Q: How does a binder grip a stretch of loop and strand where greasy side chains sit among charged ones?

A: It has to cover the nonpolar groups while leaving charges and backbone amides with partners or water. That is the problem at this site on an ACT domain-containing protein from a Saprospiraceae bacterium, and the binder is a nanobody. Every structure and outcome here is computed, with no experiment behind it.

Q: These are the starting sequences, each numbered sequentially, with no antibody scheme.

Target: MDKKIRLHQLNFPIGITQLPLTEPIPHWVFDSPFFQLVRTPDECSVVCAMEYFPDKLIVEPRWKGFYVEGPLDFSLTGILHQITSPLAKAAIPIFAISTFLTDYVLVREMDWGRAIEALGQAGMEVLD

Nanobody: QVQLVESGGGLVQAGGSLRLSCAASGRTSSIYLMGWFRQAPGKEREFVAAILLSSGYTYYADSVKGRFTISRDNAKNTVYLQMNSLKPEDTAVYYCAALDRDAYYIEDEGVTYWGQGTQVTVSS

Predicted starting complex, target first:
């Protein structure tokens, strides 16, 4: 399959935090139109659009994201590798989220310009 | 295992400025967030300002927004609180606080290490 990877920008800033395992998931998580909740035996990890986090919660702020134009067939291999390899060569930290339909990649807002450049050099354009 | 040392407190007239410093020493690699709380006589200790050491992102209590600025020098393991346009109600003991990665919220109960406190007195 020779389809080019097409990437689309998320148009809102994102925050990443953790919540206590001993407490119920707070309602505000579900108010975000984009969220990820992952619970393991060791952590409760939460990703939301920045505006939905309550005051005083410690948050890793101002991430920007893009996703692969999908749906991606489950038989495909190397999609996330093709995206993350040029970012790694540029020393850009990422946060990756895989969903049923596609892959999302987050970078810090301060790294966005460098990320777009690195992806472009690798033949991948991030569309609005 | 972490020691916090404040400096810069004192007496100042209303409308004036002060700059507080807090230097961290010891096993500082575990510290995720540093900041300031304050306690006025007869009141509970309250949050003032904090900064994430990873990103430089800042948090402020509503009562100090626009007047106080928190900053950091990671090479010196030091945070600063620039206090401008001081009011008599800012009179309090100011405590440096450090939170490790076990903290979820910026609140008194989440603080891992406290400084000894420095007095700030704002006269009318």
């Amino acid at each position: 399959m020779d389809k080019k990877i097409r990437l689309h920008q998320l148009n809102f800033p994102i925050g990443i935090t953790q919540l206590p395992l001993t407490e119920p998931i707070p309602h505000w998580v579900f108010d975000s139109p984009f969220f990820q909740l992952v619970r393991t035996p060791d952590e409760c990890s939460v990703v939301c659009a920045m505006e939905y986090f309550p005051d005083k919660l410690i948050v890793e702020p101002r991430w920007k994201g893009f996703y692969v134009e999908g749906p991606l067939d489950f038989s495909l291999t190397g999609i996330l590798h093709q995206i993350t390899s040029p970012l790694a060569k540029a020393a850009i930290p990422i946060f990756a989220i895989s969903t049923f339909l596609t892959d999302y990649v987050l970078v810090r807002e301060m790294d966005w310009g460098r990320a777009i450049e690195a992806l472009g050099q690798a033949g991948m354009e991030v569309l609005d | 295992q972490v020691q916090l040392v404040e400096s810069g407190g004192g007496l100042v007239q209303a409308g004036g400025s002060l700059r507080l410093s807090c230097a961290a020493s010891g096993r500082t690699s575990s510290i995720y967030l540093m900041g300031w709380f304050r306690q006025a006589p007869g009141k509970e200790r309250e949050f003032v300002a904090a900064i994430l050491l990873s990103s430089g992102y800042t948090y402020y209590a509503d009562s100090v927004k626009g007047r106080f600025t928190i900053s950091r020098d990671n090479a010196k393991n030091t945070v600063y609180l620039q206090m401008n346009s001081l009011k008599p109600e800012d009179t309090a003991v100011y405590y440096c606080a450090a939170l490790d990665r076990d903290a979820y919220y910026i609140e008194d109960e989440g603080v891992t290490y406290w400084g000894q406190g420095t007095q700030v007195t704002v006269s009318s």

Where do they meet?

A: In CDR3, binder Y104 and I106 pair backbone to backbone with target I58 and K56. CDR1 covers target I58, and CDR2 reaches target V59, E60 and P61. Each mutant is compared with the template, the best design so far, and changes always refer to the nanobody.

Q: Is binding gained or reduced with L33Y, S55N and L99F?

A: Reduced, by prediction. In the template, L33 in CDR1 rests against target I58, L99 in CDR3 grazes it, and S55 in CDR2 brushes target P61 and R108. The mutant has no reliable docked position. Two aromatic rings may crowd I58, but no single change can be blamed.

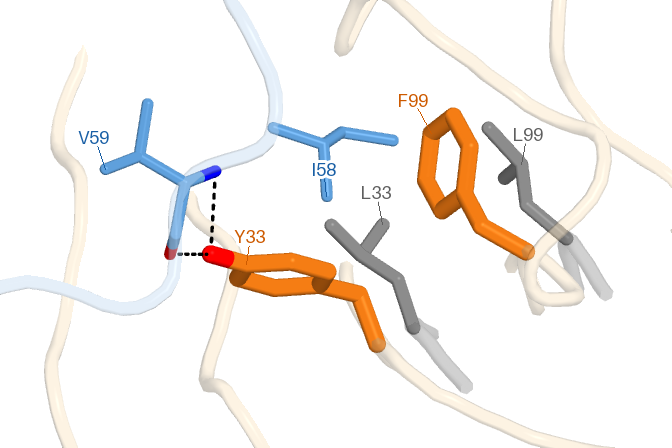
Binder L33Y and L99F beside target I58 and V59, with old side chains gray, new ones orange and target residues blue. Each close-up shows one of several predicted models, with close polar atoms joined by dashes; the text goes by what most predictions agree on, which may be fewer bonds.

Q: Would you expect L52V, Y57F and Y59K, all in CDR2, to destabilise the complex?

A: Yes, it is likely much less stable. Binder L52 skirts target I58, V59 and P61, Y57 lies against that proline, and Y59 hydrogen-bonds to the target V59 backbone. No convincing arrangement emerges for the mutant. A flexible lysine may be a poor substitute for that tyrosine, though all three changes remain suspects.

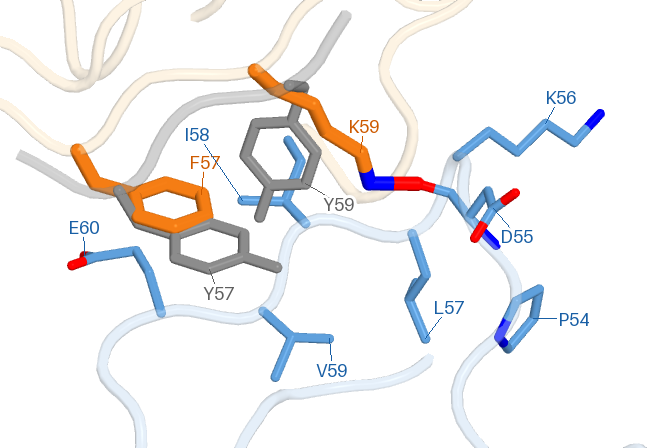
Binder Y59K and Y57F with the target stretch from P54 to E60.

Q: Is S55A a gain-of-affinity substitution?

A: No, predicted affinity is about unchanged. The serine only brushes target P61 and R108, and alanine is equally peripheral, near target E60 and R108. The hydroxyl seems dispensable.

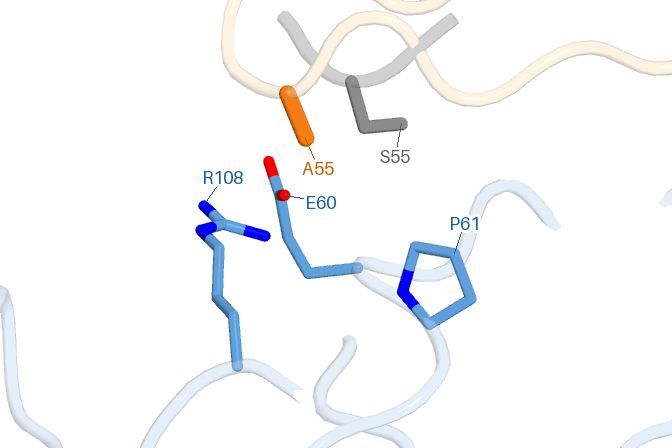
Binder S55A with target E60, P61 and R108.

Q: Do S54N, S55K and Y104F leave affinity intact?

A: No, predicted affinity drops sharply. Binder S54 in CDR2 hydrogen-bonds to target E60, and Y104 lies across target Q18, L19 and P20. The mutant cannot be placed with confidence. Asparagine may spoil the bond's geometry, lysine may be repelled by target R108, and phenylalanine lacks the hydroxyl, but these effects cannot be separated.

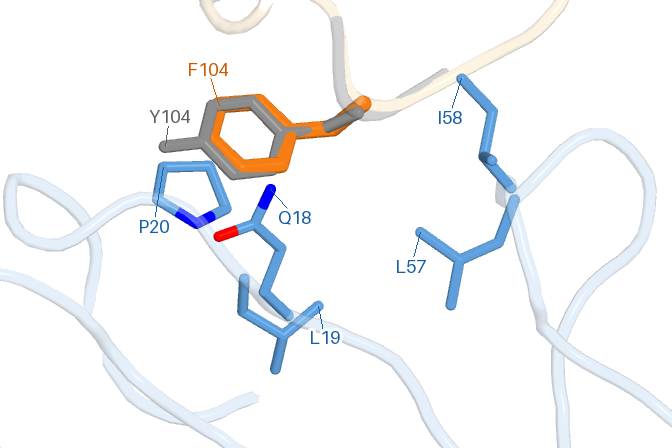
Binder Y104F with target Q18, L19, P20, L57 and I58.

Q: Is the T112S mutant predicted to be the better binder?

A: No, predicted comparable. This CDR3 position makes no lasting contact as threonine or serine, so the lost methyl group has no apparent role at the interface.

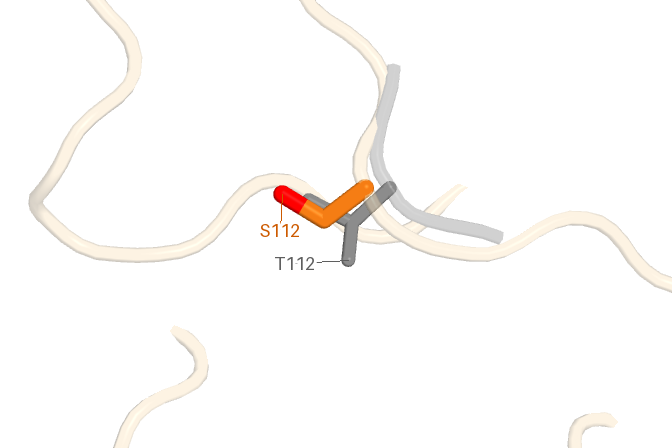
Binder T112S, with no target residue close enough to draw.

Q: Is binding gained or reduced with G110S?

A: Neither; it is predicted to stay about the same. This CDR3 residue is also clear of the target before and after, and the loop seems to tolerate a small side chain in place of flexible glycine.

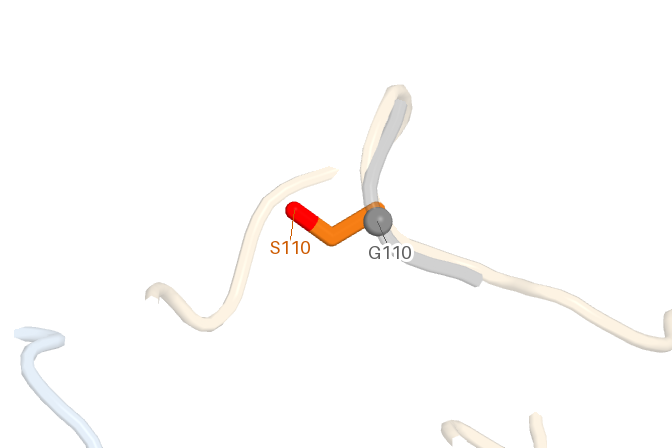
Binder G110S, with no target residue near enough to show.

Q: Would you expect Y32M to destabilise the complex?

A: No, stability likely stays the same. This CDR1 tyrosine touches target I58 and E60 and hydrogen-bonds to the glutamate. Methionine keeps only the I58 contact. That suggests the bond adds little, perhaps because water serves the carboxylate as well.

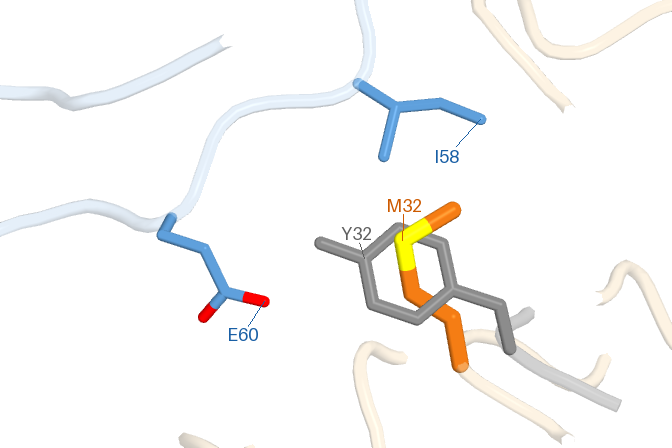
Binder Y32M with target I58 and E60.

Q: Do S55I, Y57D and Y104W make a gain-of-affinity mutant?

A: No, they greatly reduce predicted affinity, and no dependable binding mode remains. Aspartate removes the ring covering target P61, isoleucine adds bulk at the rim, and tryptophan may not fit where binder Y104 meets target Q18, L19 and P20. Any of these could contribute.

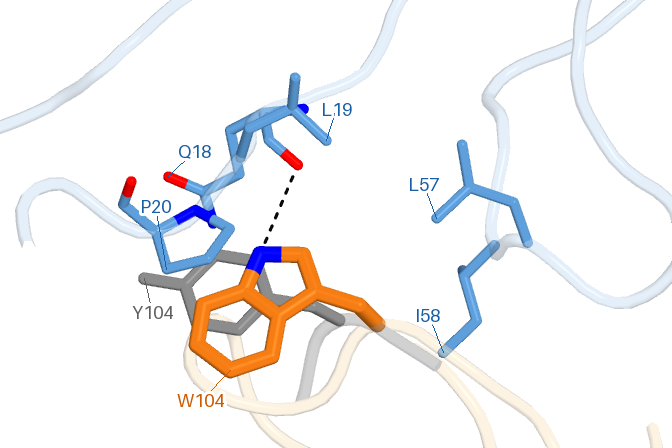
Binder Y104W with target Q18, L19, P20, L57 and I58.

Q: Do L33D, L99K and Y104I leave affinity intact?

A: No, modelled affinity falls steeply, and the docking becomes uncertain. Two leucines beside target I58 turn into charged residues, which are costly to bury, and the ring over target L19 and P20 is gone. Every replacement of binder Y104 so far accompanies a large loss, although always alongside other changes.

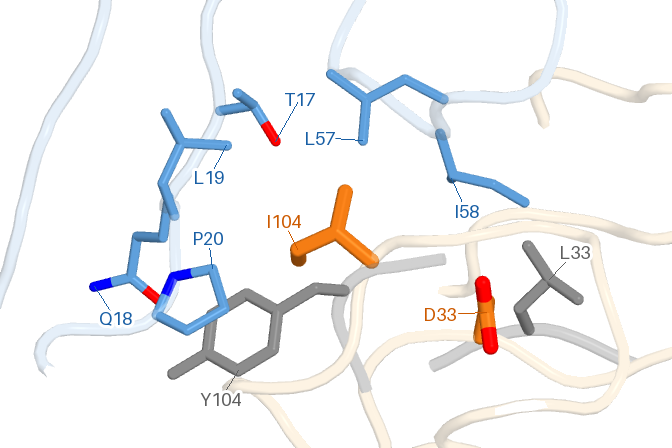
Binder Y104I and L33D with target T17 to P20, L57 and I58.

Q: Is the mutant with Y32Q, R101Y and D108E predicted to be the better binder?

A: Yes, predicted better, and it becomes the template. Binder Q32, like the earlier methionine, keeps target I58 and gives up E60. In CDR3, Y101 retains the backbone hydrogen bond that arginine makes to target Q18, while binder position 108 stays out of contact. These contacts do not explain the gain.

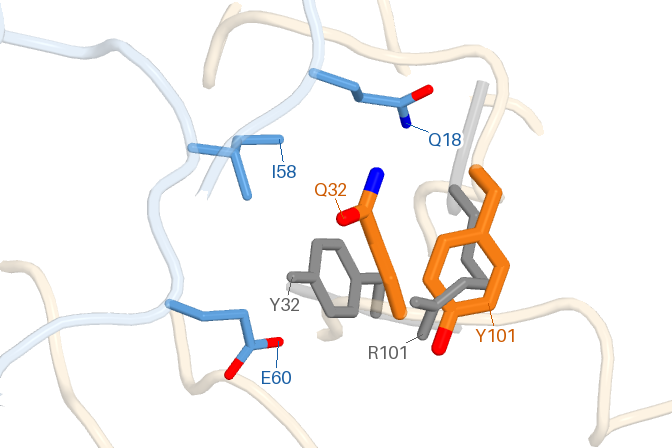
Binder Y32Q and R101Y with target Q18, I58 and E60.

Q: Is binding gained or reduced with Y57R?

A: Neither; the prediction is about level, so the tyrosine stays. It touches target P61 and R62, whereas arginine keeps only P61. Meanwhile, binder S55 settles against P61 and binder Y59 gains a hydrogen bond to the target L57 backbone. The losses and gains may cancel.

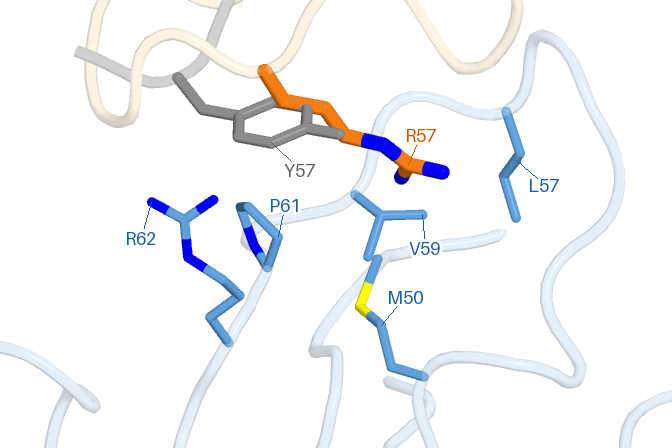
Binder Y57R with target M50, L57, V59, P61 and R62.

Q: Would you expect L33V to destabilise the complex?

A: No, stability is likely much the same. Valine is shorter than leucine but still reaches target I58, so either aliphatic side chain appears sufficient. The template keeps leucine.

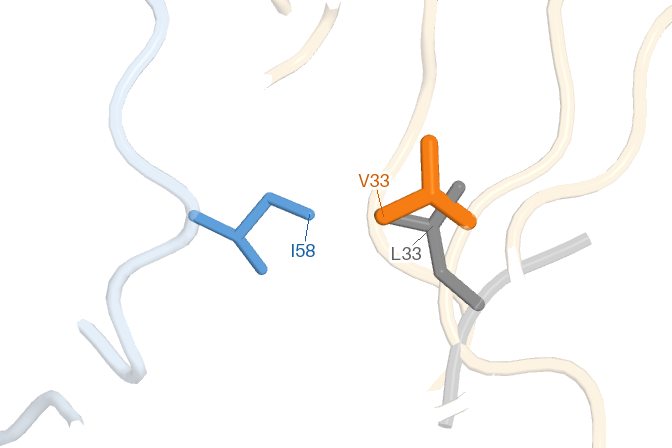
Binder L33V with target I58.

Q: Do L33A, S54K and Y105W add up to a gain of affinity?

A: No, they reduce predicted affinity. Alanine no longer reaches target I58, and lysine loses the serine's bond to target E60, despite its opposite charge. In CDR3, W105 extends the tyrosine's contact with target L57 to P54 and K56. Binder F47 also meets target K56, and binder Y59 bonds to the target L57 backbone. The lost contacts plausibly outweigh the new ones.

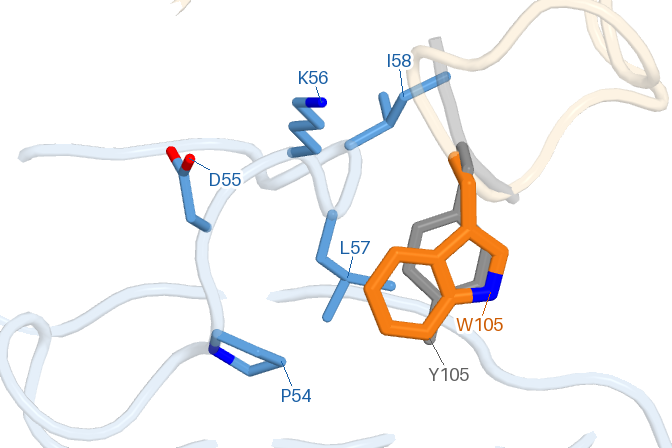
Binder Y105W with target P54, D55, K56, L57 and I58.

Q: Do T58P, D100G and I106V leave affinity intact?

A: Predicted affinity actually increases, and this is the new template. Binder V106 keeps the backbone bond to target K56 and the contact with target I58, and now also nestles against K56. Binder Y59 adds its bond to the target L57 backbone. Binder positions 58 in CDR2 and 100 in CDR3 stay off the target, though proline and glycine could alter loop shape. The credit belongs to the set.

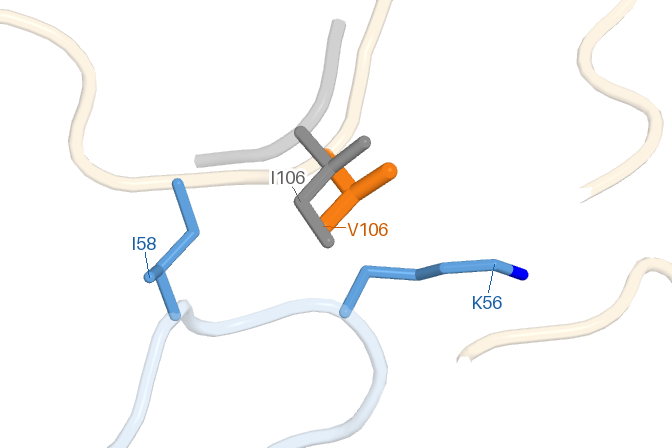
Binder I106V with target K56 and I58.

Q: Is the mutant with L52D, S55Y and Y57K predicted to be the better binder?

A: No, predicted worse. Binder L52 leans on target E60, but aspartate loses that contact, perhaps through charge repulsion. K57 only grazes target M50, D55 and P61. Y55 hydrogen-bonds to target E60 and R108 and lies against P61 and R108.

The wider interface shifts too. Binder Q32 leaves target I58, S54 loses target E60, and Y59 trades its bond to target L57 for contact with I58. Target D55 gains a salt bridge with binder K65 but sits near the like-charged binder D62. The new polar contacts apparently do not repay the disruption.

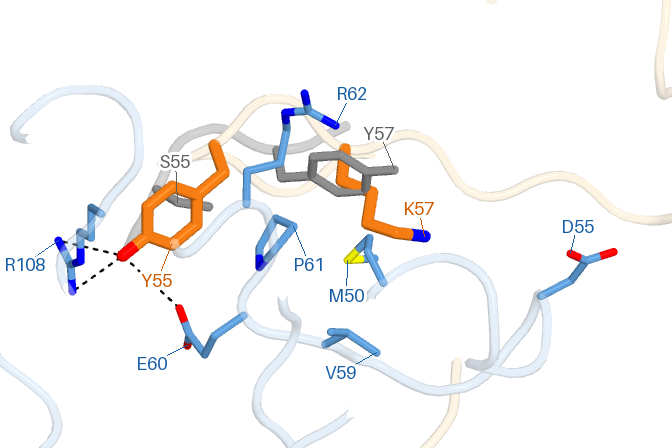
Binder S55Y and Y57K with target M50, D55, V59 to R62, and R108.

Q: Is binding gained or reduced with Y57R on the current template?

A: Gained, in the prediction, so it is carried forward. Arginine lies against target P61 as tyrosine does, probably using its aliphatic stem, and binder Y59 now also presses against target K56 and L57. The same change is neutral before T58P, D100G and I106V, so its benefit seems to depend on those surroundings.

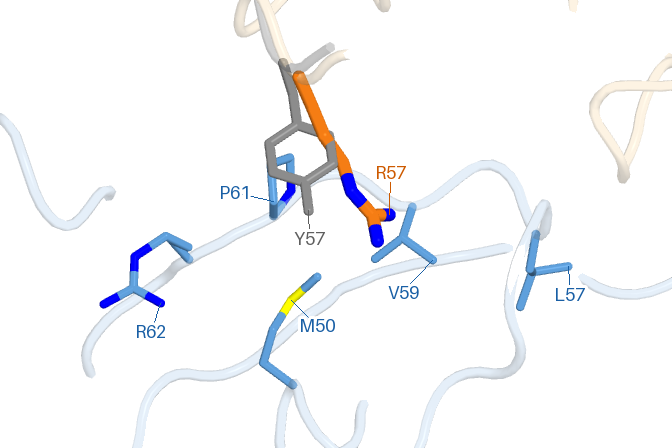
Binder Y57R among target M50, L57, V59, P61 and R62.

Q: Which design is best overall?

A: That one, with Y32Q, Y57R, T58P, D100G, R101Y, I106V and D108E. It is predicted to bind far better than the start, with a confidently modelled interface.

Final nanobody: QVQLVESGGGLVQAGGSLRLSCAASGRTSSIQLMGWFRQAPGKEREFVAAILLSSGRPYYADSVKGRFTISRDNAKNTVYLQMNSLKPEDTAVYYCAALGYDAYYVEEEGVTYWGQGTQVTVSS

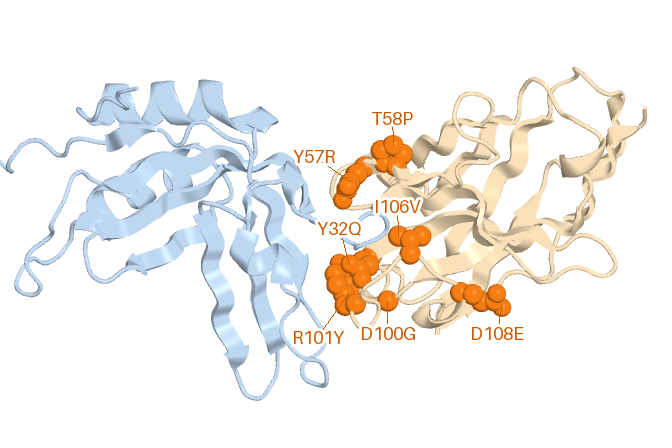
The whole final complex, with the target pale blue, the binder pale orange and side chains that differ from the start as orange spheres.

Q: What does this target want from a binder?

A: The predictions favor designs that hydrogen-bond to its backbone and cover the side chains alongside. Binder positions 104 and 106 pair with target I58 and K56, Y59 bonds to the target L57 and V59 backbone, and the backbones of binder Y60 and Y101 reach target K56 and Q18.

For side chains, they favor tyrosine at binder 104 over target L19 and P20, and at 105 against target K56 and L57. Target I58 suits leucine or valine at binder 33 and valine or isoleucine at 106, while 32 accepts tyrosine, methionine or glutamine. Target E60 is served by binder S54 and L52, and target P61 by binder 57, where arginine is preferred in the final context.

They argue against charges or added rings at binder 33 and 99, aspartate at 52, and replacing S54, Y59 or Y104, though each warning rests on combined changes. Extra contacts look like a poor trade when they cost the hold on target I58 and E60.